Interviewer: The target is a sigma-70 family RNA polymerase sigma factor from Eubacteriales.

Its sequence is: MNISDKNITTLLESRNEQALKLLSEKYGGLCSSISYNVLGNRSDSEEVTNDTYMKVWNTIPPEKPRSLCAYVAKIVRNLSLDKLRYNNRSKRCGETDALLSELEECIPATDNTEKSAENNELKSVLNAFLAQLDERTRKIFVLRYFACYSIADISERLAITETNTTSILNRTRTKLRKYLSDKDVYIQKGE

The starting minibinder is: MTKKEKQLEKMREIVEAMYKAYGGNEKFKEYADEILEEFEEDGDDEDYEEFFDFMFDLQPAFL

Designer: All structures here are modelled, so every effect on binding is a prediction, not a measurement.

Interviewer: What does F56M do to the starting design?

Designer: The binder's Phe56, in helix 3, rests against the target's Lys123, Leu126, Asn127 and Phe146. With methionine, the modelled interface deteriorates, and the start stays ahead. No reliable pose emerges, so I can only infer that a flexible chain fills this site less well than a flat ring.

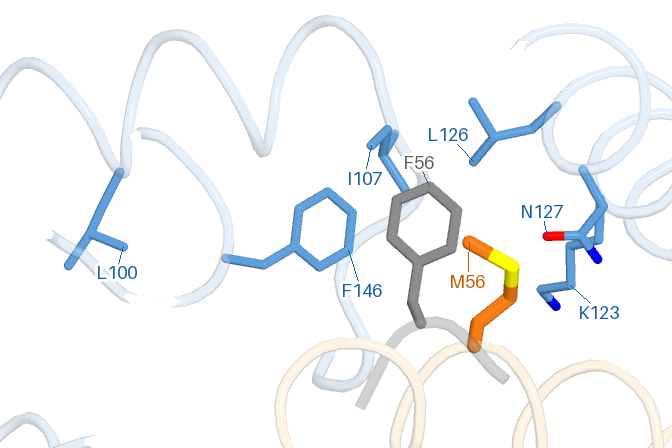
F56M is shown near target Lys123, Leu126, Asn127 and Phe146, with the old side chain gray, the new one orange and target residues blue. These views use one predicted model apiece and draw its polar contacts as dashes; a bond that most other predictions lack is treated as absent in the text.

Interviewer: How about I35Y+D53Q?

Designer: Ile35, in the binder's helix 2, grazes target Ser67 and Cys69, while Asp53, in helix 3, forms a salt bridge with target Lys123. The modelled interface improves greatly, making this the best design so far. Tyr35 lies against target Ser67 and Ala70, and Gln53 hydrogen-bonds to Lys123. Fuller packing may help, but neither mutation can take the credit alone.

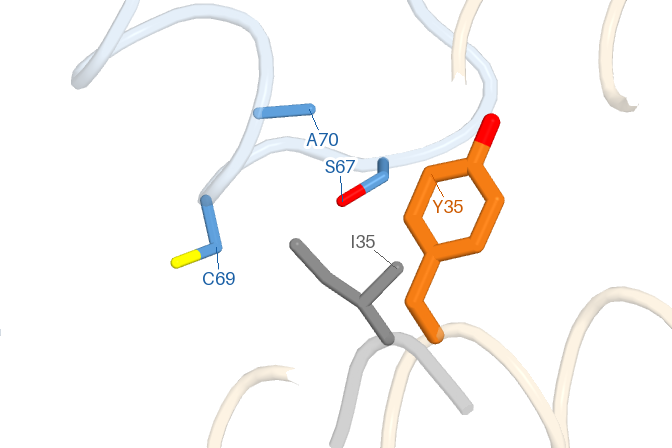
I35Y is shown with target Ser67, Cys69 and Ala70.

Interviewer: With those carried forward, what comes of M55E+F56Y?

Designer: In helix 3, Met55 has a backbone hydrogen bond with target Asn127, and Phe56 sits among target Lys123, Leu126, Asn127 and Phe146. Here the modelled interface deteriorates sharply. The binder cannot be placed with confidence. A new charge and a hydroxyl may be costly beside a partly oily site, though their effects cannot be separated.

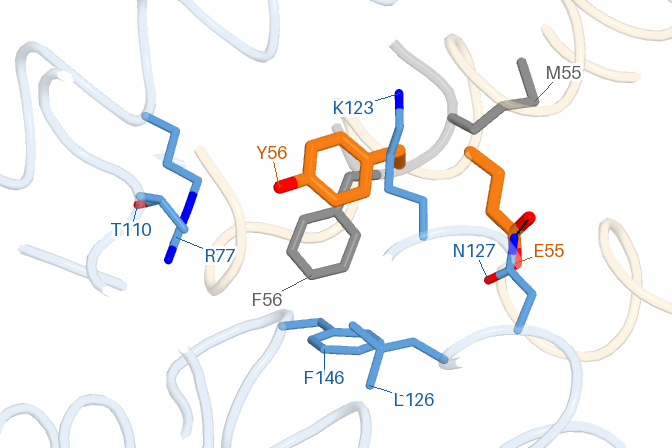
M55E+F56Y is shown with target residues including Arg77, Lys123, Leu126, Asn127 and Phe146.

Interviewer: And Y22F+L63Q?

Designer: Tyr22, in helix 1, only brushes target Asn127 and Ala131, and Leu63, at the binder's tail, leans on target Arg138. The modelled interface deteriorates a great deal. Neither new residue holds a steady contact, and binder Phe56 loses target Leu126. Losing a hydrophobic tail anchor could explain it, but so could losing the tyrosine hydroxyl.

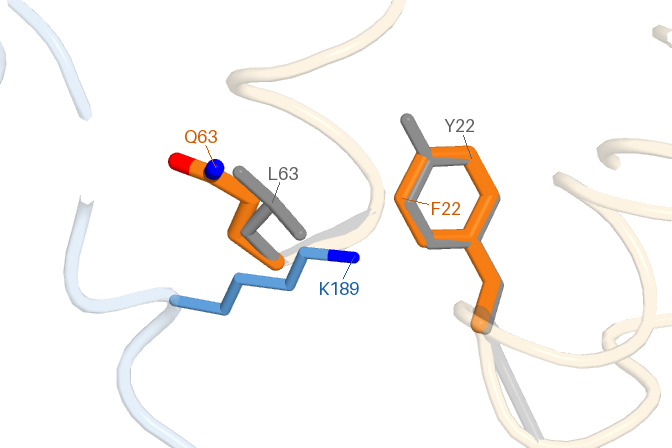
Y22F+L63Q is shown with target Lys189, the old binder laid onto the new pose.

Interviewer: What happens with Q59L?

Designer: Gln59, in helix 3, touches target Leu130. This candidate's modelled interface deteriorates. Leucine touches the same residue, so the contacts offer little explanation. Glutamine's amide does hydrogen-bond to target Asn127 in the starting model, which hints that a polar tip is useful here.

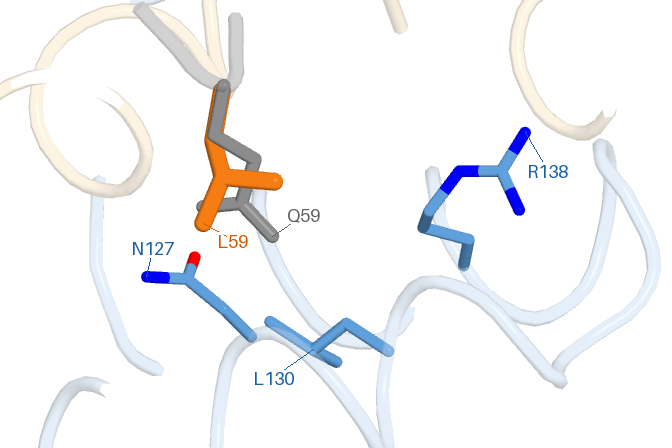
Q59L is shown with target Asn127, Leu130 and Arg138.

Interviewer: What about M18L?

Designer: Met18, in helix 1, lies against target Asn127 and Ala128. With leucine the modelled interface improves, and the mutation is kept. Leu18 meets target Ala131, while binder Ile14 gains target Ala128 and binder Tyr22 gains target Arg138. The branched, less flexible side chain probably seats helix 1 better.

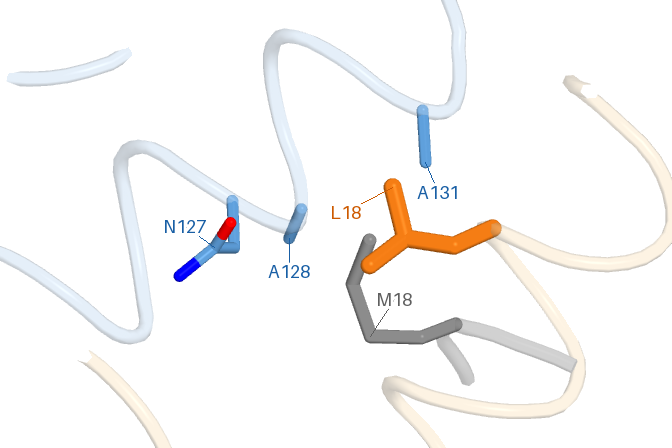
M18L is shown with target Asn127, Ala128 and Ala131.

Interviewer: How does P60L fare on that background?

Designer: Pro60, late in helix 3, touches target Ile34 and Val38 and has a backbone hydrogen bond with target Asn37. The modelled interface improves by a wide margin, giving a new best design so far. Leu60 keeps Ile34 and the hydrogen bond, and trades Val38 for target Phe146 and Ala147. It likely helps by spanning hydrophobic residues from two stretches of the target, and leucine also suits a helix better than proline.

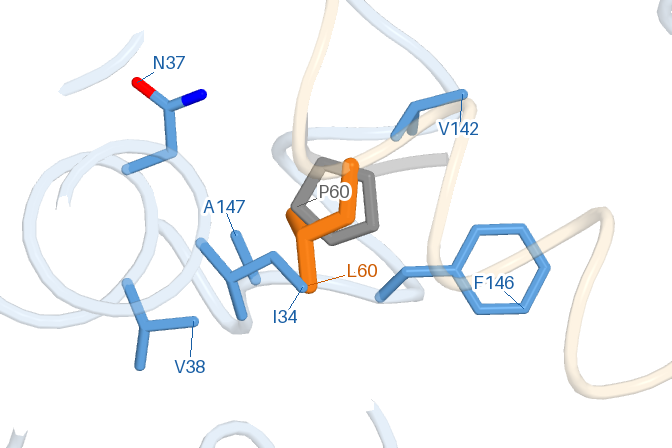
P60L is shown with target Ile34, Asn37, Val38, Val142, Phe146 and Ala147.

Interviewer: With Leu60 in place, what does D44Y do?

Designer: Asp44, in the loop before helix 3, forms a salt bridge with target Arg66. The modelled interface deteriorates, so aspartate stays. Tyrosine makes only glancing contact with Arg66. The cost could come from the missing charge or from a bulky ring with little to rest on.

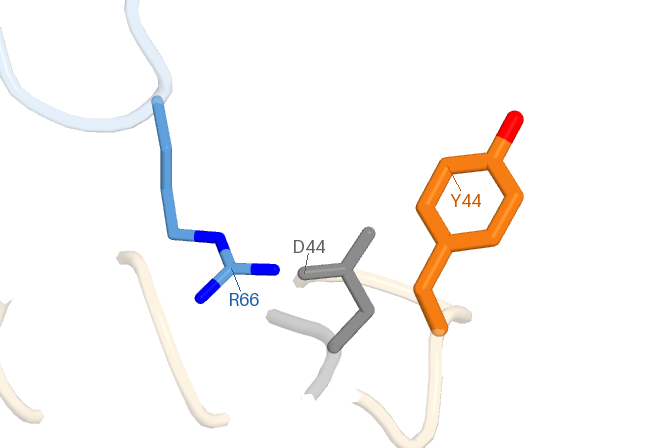
D44Y is shown with target Arg66.

Interviewer: Q53D restores a starting residue. What follows?

Designer: Binder Gln53 touches target Arg77 and hydrogen-bonds to target Lys123. The modelled interface is essentially unchanged, and glutamine stays. Aspartate recovers the salt bridge with Lys123, so either polar pairing seems adequate. That points toward Tyr35 for the earlier joint gain, although the background has since changed.

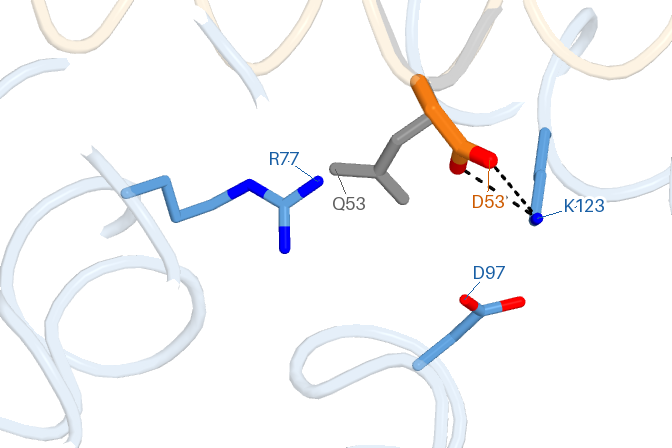
Q53D is shown with target Arg77, Asp97 and Lys123.

Interviewer: What about Y22F+F54W?

Designer: Binder Tyr22 now rests on target Arg138, and Phe54, in helix 3, covers target Cys69, Ala70 and Ala73. With this pair, the modelled interface deteriorates. Trp54 keeps those partners and adds target Leu30, but Phe22 hardly reaches Arg138, and binder Tyr31 loses target Tyr27. The larger ring may crowd its neighbours, or the hydroxyl at position 22 may matter; neither change is isolated.

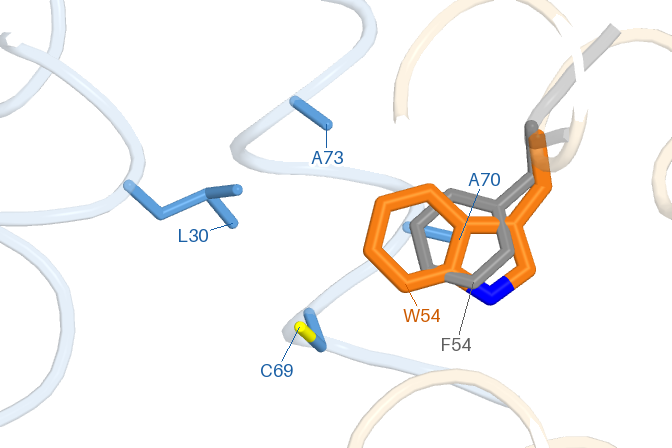
F54W is shown with target Leu30, Cys69, Ala70 and Ala73.

Interviewer: And shortening a side chain with E49D?

Designer: Glu49, in helix 3, lies against target Asn120. The modelled interface holds level, so the mutation is not carried forward. Aspartate keeps the contact and adds a hydrogen bond to Asn120, while binder Glu38 loses one to target Ser67. Such bonds compete with water and may be worth little here.

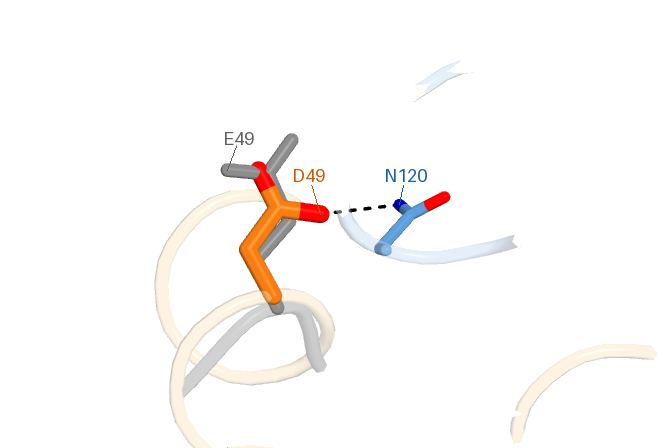
E49D is shown with target Asn120.

Interviewer: How does D44Q compare with the best design so far?

Designer: It removes the charge that pairs binder Asp44 with target Arg66. The modelled interface stays about the same, and Asp44 remains. Glutamine only skims Arg66, as tyrosine does. The salt bridge therefore looks dispensable, and tyrosine's penalty more likely reflects its bulk or aromatic character in this loop.

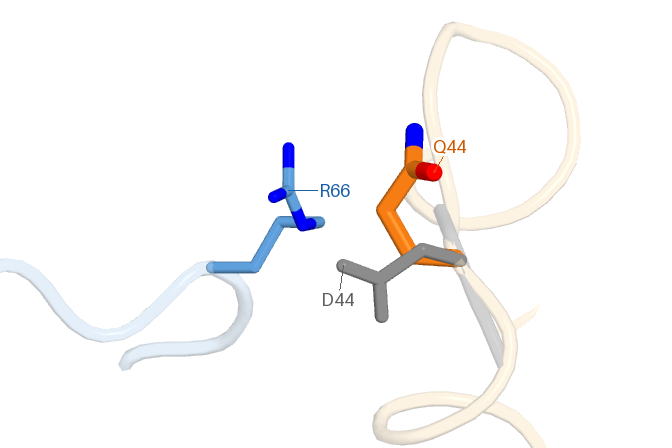
D44Q is shown with target Arg66.

Interviewer: What does E49S do?

Designer: It trims binder Glu49, which touches target Asn120. There is no real change in the modelled interface, and glutamate stays. Serine scarcely reaches Asn120. Since both adding a hydrogen bond and nearly removing the contact make little difference, this position probably contributes little.

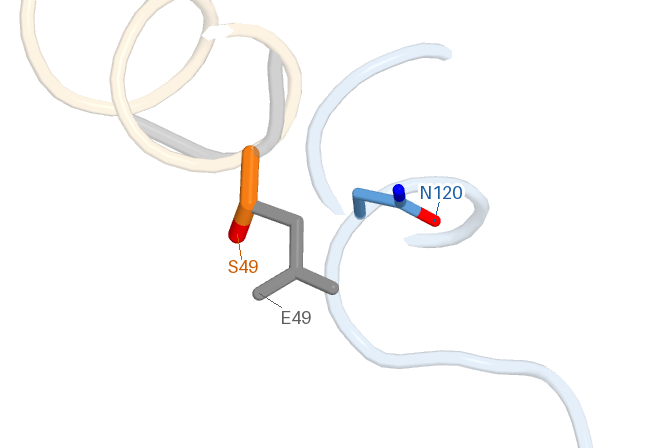
E49S is shown with target Asn120.

Interviewer: And L18Q?

Designer: Binder Leu18 sits against target Asn127 and Ala131. With glutamine, the modelled interface deteriorates. Gln18 just grazes both, and neighbouring binder Ile14 loses target Asn127 and Ala128. Taken with the methionine comparison, this suggests that helix 1 sits best with a compact hydrophobic side chain here.

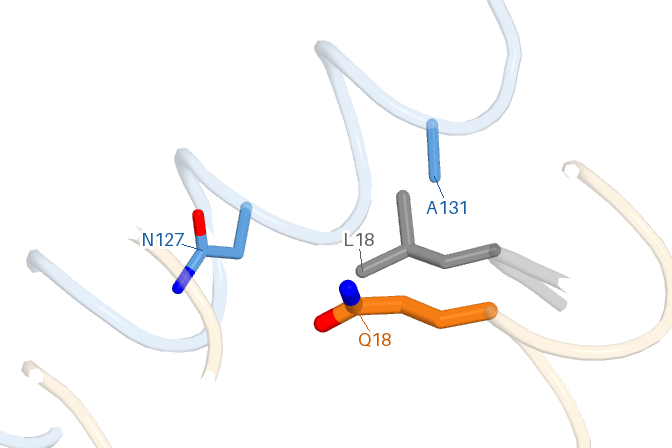
L18Q is shown with target Asn127 and Ala131.

Interviewer: What comes of Y31M+Q53E?

Designer: Tyr31, in helix 2, contacts target Tyr27, Leu30 and Cys69, while binder Gln53 meets target Arg77 and Lys123. The modelled interface comes out much the same, so neither mutation is kept. Met31 retains Leu30 and Cys69 but loses Tyr27, and Glu53 forms salt bridges with both basic residues. Both changes may be neutral, or a gain may offset a loss.

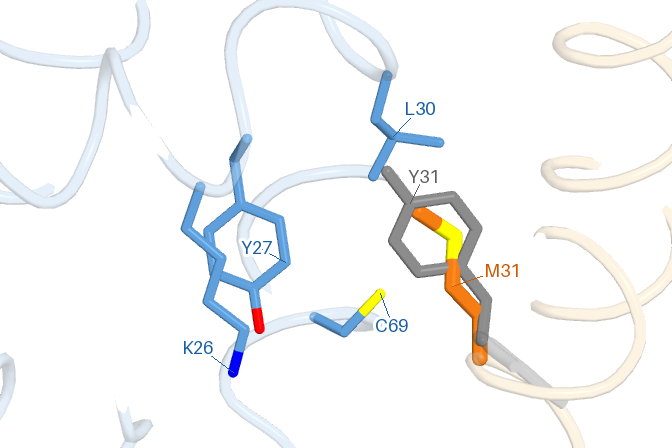
Y31M is shown with target Lys26, Tyr27, Leu30 and Cys69.

Interviewer: How about K10S?

Designer: Lys10, in helix 1, has only a faint contact with target Ser124. The modelled interface hardly shifts, and lysine stays. Serine's contact is just as faint, as expected for a position at the rim of the site.

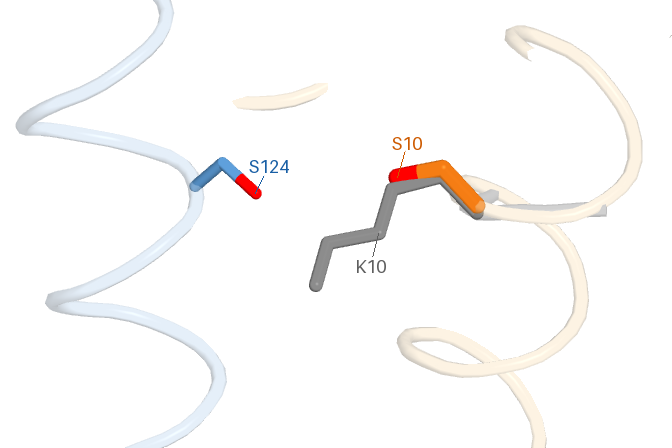
K10S is shown with target Ser124.

Interviewer: What happens with Y35T?

Designer: Binder Tyr35 rests on target Ser67 and Ala70. The modelled interface is about as good as before, and tyrosine is retained. Threonine gives up Ala70 but touches Ser67 and hydrogen-bonds to it, which may compensate. The ring evidently isn't essential in this background, so the source of the gain from I35Y+D53Q remains unsettled.

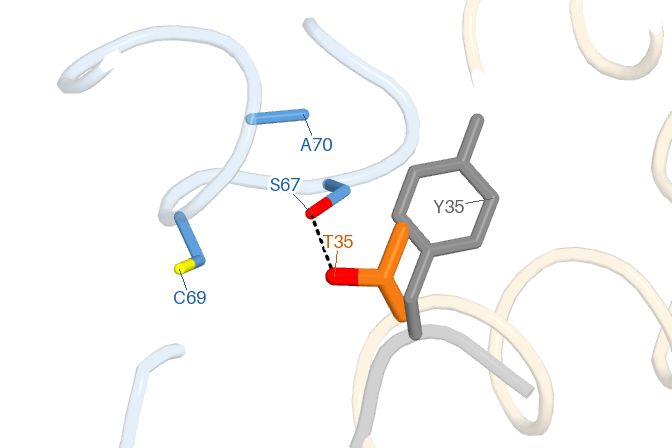
Y35T is shown with target Ser67, Cys69 and Ala70.

Interviewer: Which candidate is best overall?

Designer: The one carrying M18L+I35Y+D53Q+P60L. Its modelled interface improves greatly on the start and is predicted with confidence.

Its sequence is: MTKKEKQLEKMREIVEALYKAYGGNEKFKEYADEYLEEFEEDGDDEDYEEFFQFMFDLQLAFL

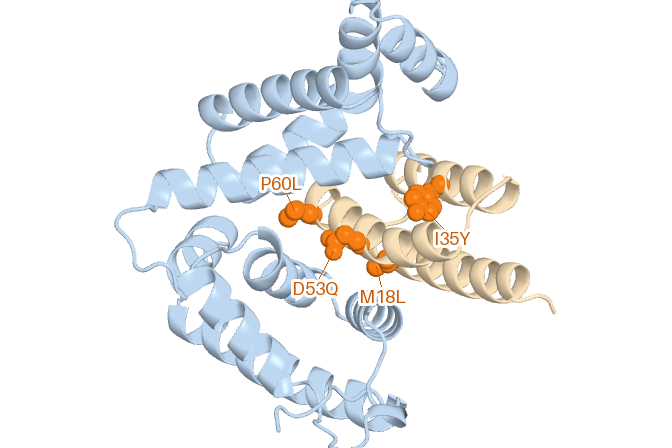
The whole final complex is shown with the target pale blue, the binder pale orange and the side chains that differ from the start as orange spheres.

Interviewer: So what does this target want from a binder?

Designer: The predictions favor well-fitted hydrophobic side chains at a few positions. On the binder's helix 3, Phe56 lies against target Leu126, Leu130 and Phe146, and Leu60 links target Ile34 with Phe146 and Ala147. On helix 1, Leu18 covers target Asn127 and Ala131. Single mutations support each choice, as well as glutamine over leucine at binder position 59. The binder's Tyr22, Phe54, Met55 and Leu63 are also worth keeping, though that evidence comes from paired mutations.

The polar contacts around this core are more forgiving. On the binder, position 53 accepts glutamine or aspartate opposite target Lys123, position 35 accepts tyrosine or threonine beside target Ser67, and positions 10 and 49 tolerate serine. An extra salt bridge or hydrogen bond does not by itself mean stronger predicted binding.

The predictions favor avoiding methionine at 56, proline at 60, glutamine or methionine at 18 and tyrosine at 44. More hydrophobicity is not enough: the side chain's shape has to suit the patch it covers.